The binder covers a surface formed by two helices, a short strand and neighbouring loops of a polymerase/histidinol phosphatase N-terminal domain-containing protein from Anaerolineae. It is a nanobody, with three variable loops, CDR1 to CDR3, on a framework.

Target: MKDNSRTIKAEFHCHTVCSPDSSNQLRPLIHTAHERGLSRLAITDHNKIGCALKAKEIDPELIVVGEEILTTGGELLAYYLSEEIPARLSPMETIERLKKQGAFIAVPHPFDIRRHGWKMDVLLEILPHVDALEVFNARCLRGGLNDRALAFAQEKGMRMQAGSDAHSLVELGLAMVELPAFDNPDELRAALEAGQISGRLLSPWDHLKASASIAFGKVISRK

Starting binder: EVQLVESGGGLVQPGGSLRLSCAASGGTSKSNSMGWFRQAPGKEREFVAAINMLRGSTAYADSVKGRFTISADNSKNTAYLQMNSLKPEDTAVYYCAKIYALTGFDWGQGTLVTVSS

Predicted complex (target, then binder):
Amino acid sequence: MKDNSRTIKAEFHCHTVCSPDSSNQLRPLIHTAHERGLSRLAITDHNKIGCALKAKEIDPELIVVGEEILTTGGELLAYYLSEEIPARLSPMETIERLKKQGAFIAVPHPFDIRRHGWKMDVLLEILPHVDALEVFNARCLRGGLNDRALAFAQEKGMRMQAGSDAHSLVELGLAMVELPAFDNPDELRAALEAGQISGRLLSPWDHLKASASIAFGKVISRK
Amino acid sequence: EVQLVESGGGLVQPGGSLRLSCAASGGTSKSNSMGWFRQAPGKEREFVAAINMLRGSTAYADSVKGRFTISADNSKNTAYLQMNSLKPEDTAVYYCAKIYALTGFDWGQGTLVTVSS
């Protein structure tokens, strides 16, 4: 039962075994999300929605079907998809297809060029067409990337969100948004106006555990 | 550092209306959003409405949709909450807030709204 007068905790950026660089199996991921107090979990695998759809069938109230999409200009996050968007379309073609399905569109780690962030001129062109910026990403370990994203979002009056970018279970929920409950893209747009971001960066110890878990998980998965 | 001054609370009969105002002054302008929360005796503080002061986008708790309207006057750095069709369940202390996505809230002192015959 939705009561949007009280806040819930949400994770907006995580990966599963459908991503080449993640070992997260769906049922353990769902279990971990509940243990960490998440009421919504967007699954945003690289250029795929298949695992998100399967997870939605397992836990329809928790799971938001999403995708992290590589465009020719940088990466986009999308939520509430019914149709997978292929990689390597132009930014505007990608956005157009997402809007046709009514999806919520966000820009992850906008200034992290090493992880498909955006050149400023292209970012400025797409900004009127997206819903939010990820102003805190738990994997943005180099100093100032999150601060720069926050300052930019404040200057432009953009909705703000956060994500752990979890590729292992230990990372899940390192960044969360506390916000009024939502069940569709329009409600999410509204809820983020009252959103509260909490987050910490991946610690050196957690980083070591995450890397080991992903390596072992990929070996096991291939067998 | 930031001061939030609420006004407009009071006693009103069921079905009546009130308009709350919240003027913000001082501090740094690192928030684009203002909102209203409320707390009835023995209950947790709960979300009522929010507005992005730059974009004008709004959010409402389901319990107040269609009855309450949040608006803003940027020239006065002020948010307003128009409360119509008031019910006894709306009785609470109403708190204005500046909403900072990463650093929490700055709160006003609250204004009491009592809906009673």

Numbering is sequential along each chain, not by an antibody scheme. All structures and effects come from comparing computed models, not from measurement. Each variant is made from, and compared with, the best design so far.

## Variant 1

Binder Ser33, in CDR1, only grazes target Glu193. What is the binding outcome of p.Ser33Arg?

Prediction: An improvement, and the replacement is kept. Arg33 packs against Glu193 and hydrogen-bonds to the target backbone at Leu192, Glu193 and Gly195. Its long side chain probably delivers several donors to carbonyls that serine cannot reach.

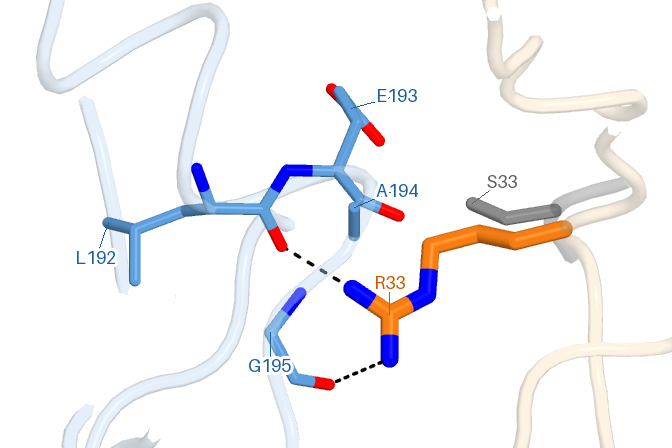
p.Ser33Arg beside target Leu192 to Gly195, with the old side chain gray, the new one orange and target residues blue. In every panel, a dashed line is a polar contact in that particular model; a bond that most other predictions lack is treated as absent in the text.

## Variant 2

In CDR2, Ser57 hydrogen-bonds to target Glu193 and Ala59 rests on Ala190; in CDR3, Phe105 packs against target Gln196. Do p.Ser57His, p.Ala59His and p.Phe105Thr together disrupt association?

Prediction: Yes, severely. Yet His57 still bonds to Glu193, His59 touches target Pro180, Ala190 and Ala191, and Thr105 hydrogen-bonds to Gln196. The histidines may crowd the helix, but no single replacement can be blamed.

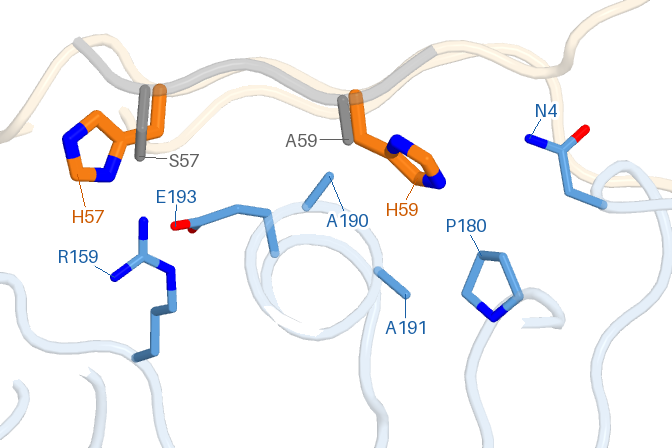
p.Ser57His and p.Ala59His near target Pro180, Ala190, Ala191 and Glu193.

## Variant 3

Binder Ile99, in CDR3, lightly brushes target Glu193 to Gln196. How does p.Ile99Gln compare with the best design so far?

Prediction: It falls far short. The model finds no dependable placement for the binder. Isoleucine's compact, nonpolar shape may support the loop in a way that flexible, polar glutamine cannot.

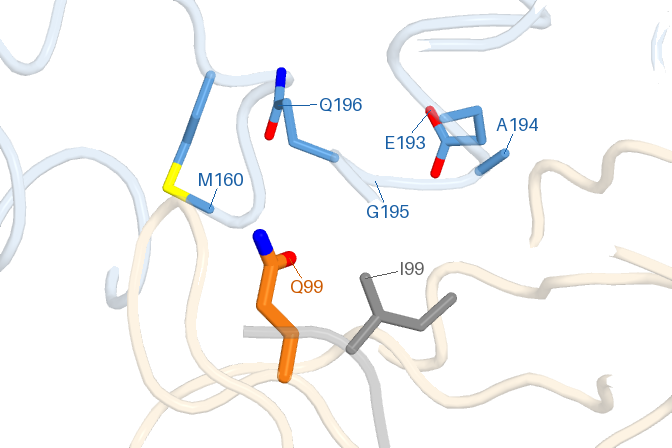
p.Ile99Gln near target Met160 and Glu193 to Gln196.

## Variant 4

Binder Arg33 bonds to the target backbone around Glu193, and Leu102, in CDR3, packs against target Leu150 and Ile197. Does combining p.Arg33Phe and p.Leu102Tyr tighten modelled binding?

Prediction: No, binding is much weaker. Phe33 touches target Met160 and Glu193 but makes none of arginine's hydrogen bonds, and binder Asn52 loses its bond to Glu193. Tyr102 keeps leucine's partners and adds target Phe136. The lost bonds are the likelier cause, though the pair leaves this open.

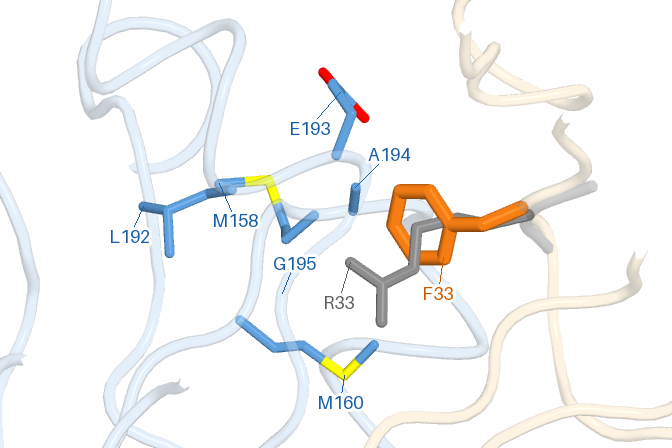
p.Arg33Phe beside target Met160 and Leu192 to Gly195.

## Variant 5

Binder Leu54, in CDR2, lies against target Lys156 and Gly157, and Leu102 against target Leu150 and Ile197. What is the outcome of p.Leu54Val with p.Leu102Tyr?

Prediction: No meaningful shift, so neither is kept. Val54 retains only Gly157, while Tyr102 adds Phe136 and a backbone hydrogen bond to target Gln196. Unless the effects cancel, tyrosine is tolerated, which points to Phe33 as the trouble in variant 4.

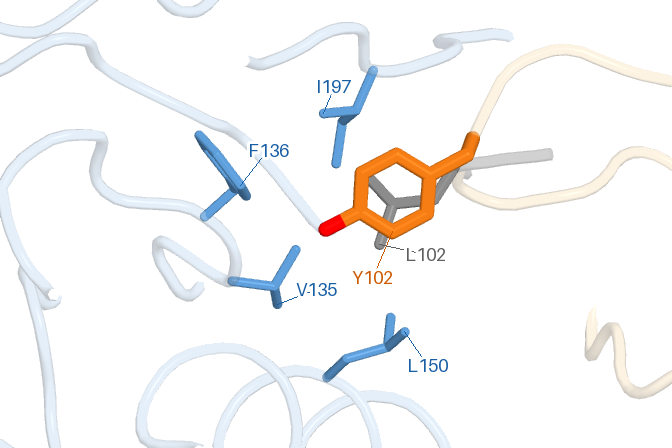
p.Leu102Tyr among target Val135, Phe136, Leu150 and Ile197.

## Variant 6

Binder Arg33 reaches the backbone of target Leu192, Glu193 and Gly195. Does p.Arg33Gly disrupt association?

Prediction: Yes, severely. Gly33 makes no lasting contact, and binder Asn52 again loses its bond to Glu193. This lone replacement suggests that arginine both anchors the binder and steadies a neighbouring interaction.

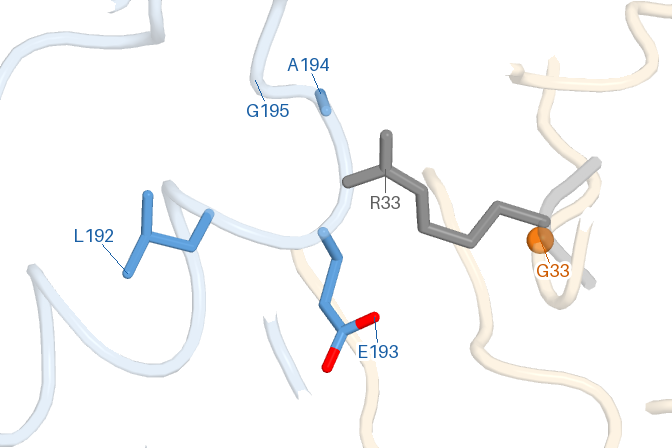
p.Arg33Gly beside target Leu192 to Gly195.

## Variant 7

Binder Ala101, in CDR3, packs against target Met160 and makes a backbone-to-backbone hydrogen bond with Ile197. How does p.Ala101Lys compare?

Prediction: It falls far short, and the complex cannot be modelled with confidence. A long, charged side chain probably fits poorly into these hydrophobic surroundings.

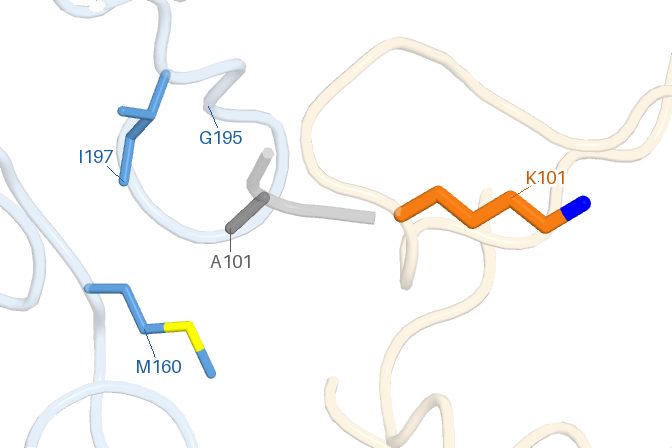
p.Ala101Lys, laid onto the earlier design's pose, near target Met160, Gly195 and Ile197.

## Variant 8

Binder Ile99 skims target Glu193 to Gln196. Does p.Ile99Tyr tighten modelled binding?

Prediction: No, binding is much weaker. Tyr99 just grazes Gly195, binder Tyr100 and Gly104 lose their backbone bonds to Gln196, and binder Leu102 leaves target Leu150. The ring seems to displace CDR3, again suggesting that isoleucine helps to shape the loop.

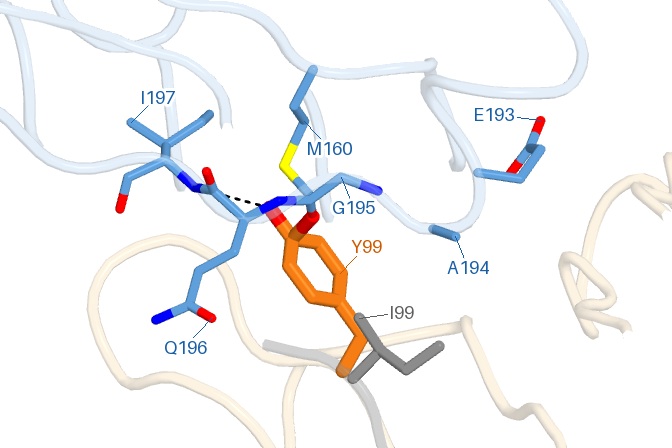
p.Ile99Tyr near target Met160 and Glu193 to Ile197.

## Variant 9

Binder Asn32, in CDR1, hydrogen-bonds to the backbone of target Gln154. What is the outcome of p.Asn32Gln?

Prediction: No meaningful shift, and Asn32 stays. The longer glutamine finds no stable partner, so the original bond probably contributes little.

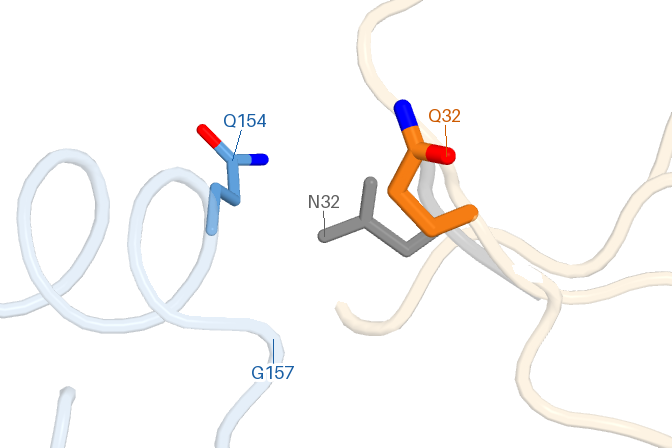
p.Asn32Gln near target Gln154 and Gly157.

## Variant 10

Binder Leu54 packs against target Lys156 and Gly157, while Thr103, in CDR3, hardly reaches target Gln196. Do p.Leu54Ile and p.Thr103Arg disrupt association?

Prediction: No, association is promoted, and both are carried forward. Ile54 touches only Gly157, and Arg103 has no persistent contact. Binder Asn52 gains packing against target Glu193, while binder Leu102 loses target Leu150. These contacts do not explain the gain or show which replacement supplies it.

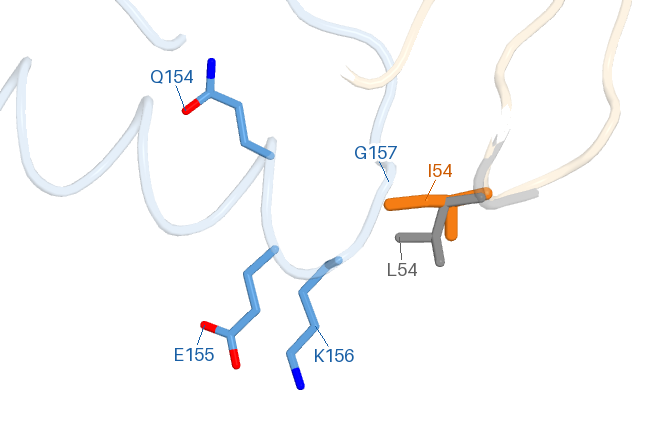
p.Leu54Ile beside target Gln154 to Gly157.

## Variant 11

In CDR2, Ala50 packs against target Glu193, and Arg55 lies on target Gly157 and Met158, near the like-charged Arg159. How does the variant with p.Ala50Gly and p.Arg55Asn compare?

Prediction: It falls far short, with no reliable binding arrangement. Any relief of charge repulsion may be outweighed by lost packing or by glycine loosening CDR2; the two replacements cannot be separated.

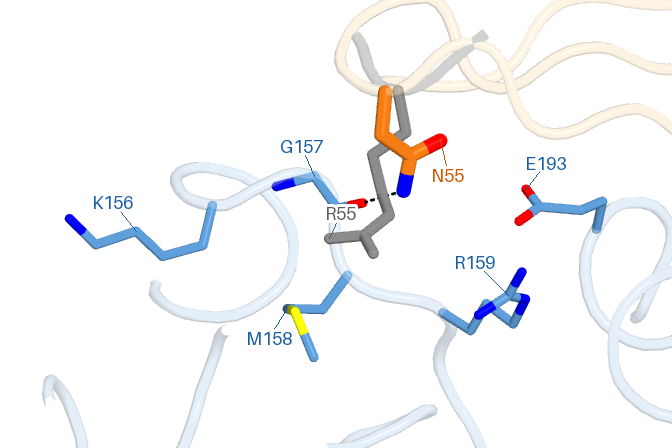
p.Arg55Asn near target Lys156 to Arg159 and Glu193.

## Variant 12

In CDR3, the Tyr100 backbone bonds to target Gln196, Ala101 meets target Met160 and Ile197, and Leu102 packs against Ile197. Do p.Tyr100Gln, p.Ala101Val and p.Leu102Phe tighten modelled binding?

Prediction: Yes, it binds more tightly, and all three are kept. Gln100 and Val101 preserve the backbone bonds. Val101 adds target Leu150, Phe102 adds target Phe136, and binder Ile99 now packs against Gln196. Fuller coverage of the hydrophobic patch is a plausible reason, though the credit belongs to the set.

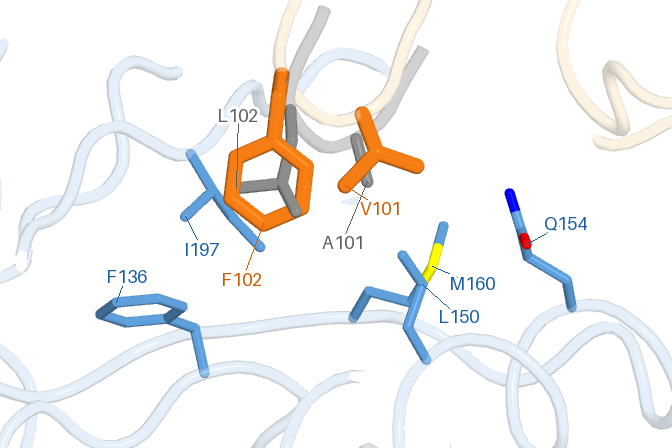
p.Ala101Val and p.Leu102Phe among target Phe136, Leu150, Met160 and Ile197.

## Variant 13

Binder Phe105 lies against target Gln196. What is the outcome of p.Phe105Pro?

Prediction: No meaningful shift, and Phe105 stays. Pro105 scarcely touches Gln196, which also loses packing from binder Ile99 and hydrogen bonds from the Gln100 and Gly104 backbones. These contacts appear dispensable here, so their loss alone may not account for variant 8.

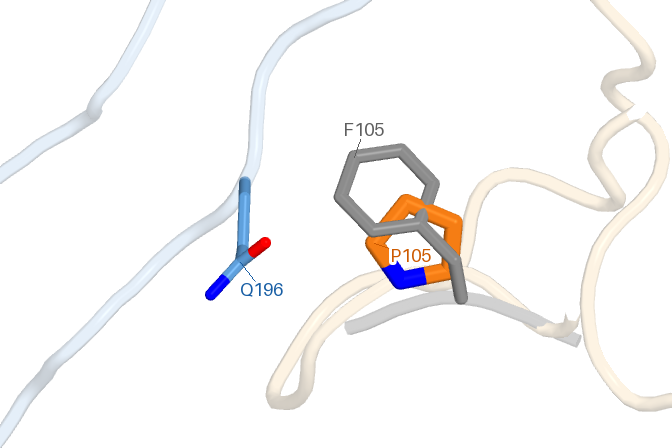
p.Phe105Pro beside target Gln196.

## Variant 14

Binder Ile54 rests on target Gly157, and the binder's Gln100 backbone bonds to target Gln196. Do p.Ile54Tyr and p.Gln100Asn disrupt association?

Prediction: Yes, severely. Both new residues keep those contacts, but binder Asn32 loses its bond to target Gln154, Asp62 a bond to target Asn4, and Ile99 its packing against Gln196. Tyrosine's bulk might shift the binder, although the cause is unresolved.

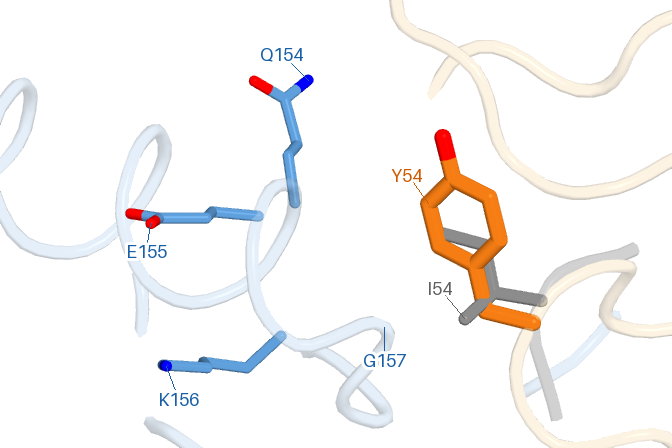
p.Ile54Tyr beside target Gln154 to Gly157.

## Variant 15

Binder Arg33 bonds to the backbone of target Leu192, Glu193 and Gly195, and Phe105 packs against target Gln196. How does the variant with p.Arg33Lys and p.Phe105Tyr compare?

Prediction: It falls short. Lys33 forms a salt bridge with Glu193 but keeps only the Leu192 backbone bond, while Tyr105 still packs against Gln196. Since position 105 tolerates even proline, lysine is the likelier culprit: charge alone seems not to replace arginine's spread of donors.

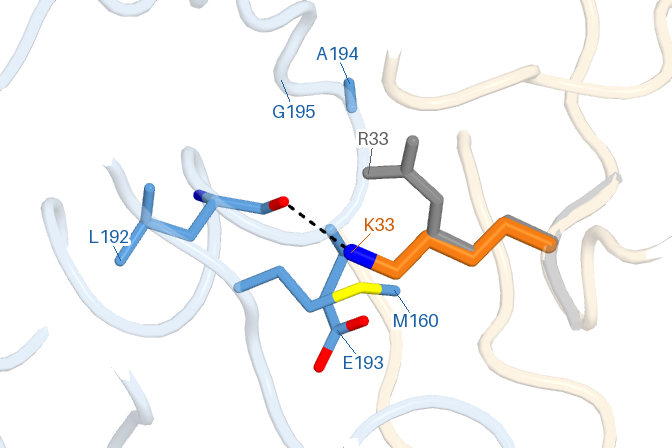
p.Arg33Lys beside target Met160 and Leu192 to Gly195.

## Variant 16

Binder Ala59 rests on target Ala190, and the backbone of Gly104, in CDR3, bonds to target Gln196. Do p.Ala59Val and p.Gly104Thr tighten modelled binding?

Prediction: No, binding is much weaker. Val59 still meets Ala190, but Thr104 only brushes Gln196. CDR3 contacts rearrange: the Arg103 backbone bonds to Gln196, Gln100 no longer does, and Val101 leaves target Leu150. Threonine may distort the loop, valine may crowd the helix, or both.

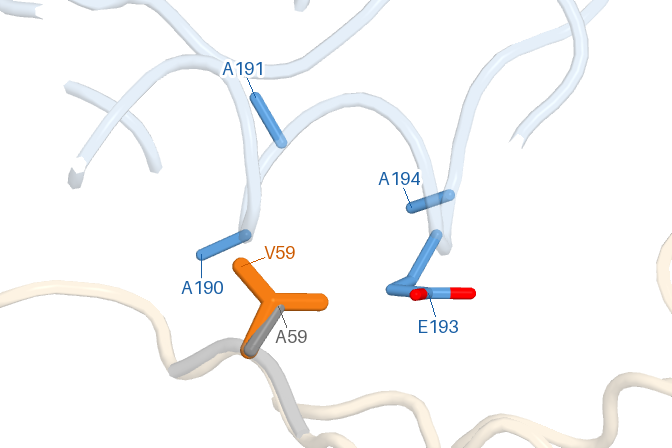
p.Ala59Val near target Ala190, Ala191, Glu193 and Ala194.

## What the target wants

The overall best is variant 12, carrying p.Ser33Arg, p.Leu54Ile, p.Tyr100Gln, p.Ala101Val, p.Leu102Phe and p.Thr103Arg. Its interface is modelled with confidence, and it is predicted to bind far better than the starting design.

Final binder: EVQLVESGGGLVQPGGSLRLSCAASGGTSKSNRMGWFRQAPGKEREFVAAINMIRGSTAYADSVKGRFTISADNSKNTAYLQMNSLKPEDTAVYYCAKIQVFRGFDWGQGTLVTVSS

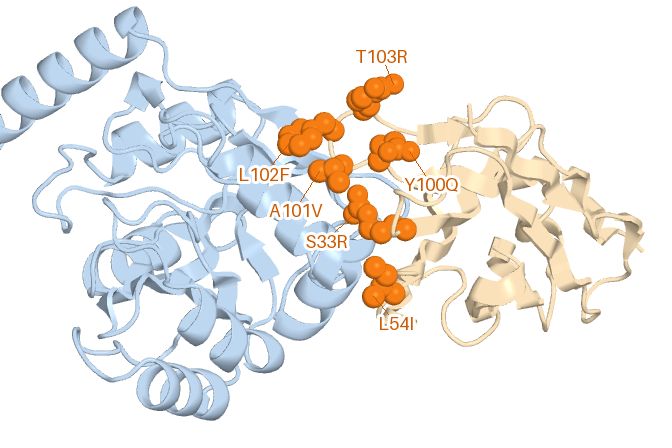
The final complex, with the target pale blue, the binder pale orange and side chains that differ from the start as orange spheres.

The predictions most clearly favor arginine at binder position 33, donating hydrogen bonds to the backbone of target Leu192, Glu193 and Gly195. Binder Asn52 and Ser57 add polar contacts with Glu193.

In CDR3, they favor isoleucine at 99, a small hydrophobic residue at 101 whose backbone pairs with target Ile197, and phenylalanine at 102. Together, 101 and 102 cover target Phe136, Leu150, Met160 and Ile197. Gln100 and Arg103 arrive only in combinations, so their individual worth is unknown.

An aliphatic residue at binder 54 appears to suit target Gly157. Framework residues, including Glu46, Phe47 and Asp62, hold target Asn4 and Ser5 but are never varied. Binder positions 32 and 105 look more forgiving.

The predictions argue against removing Arg33, placing glutamine or tyrosine at 99, or putting lysine at 101. Less certainly, because the evidence comes from combined replacements, they discourage a ring at 54, larger residues at 57, 59 or 104, and trimming Ala50 and Arg55.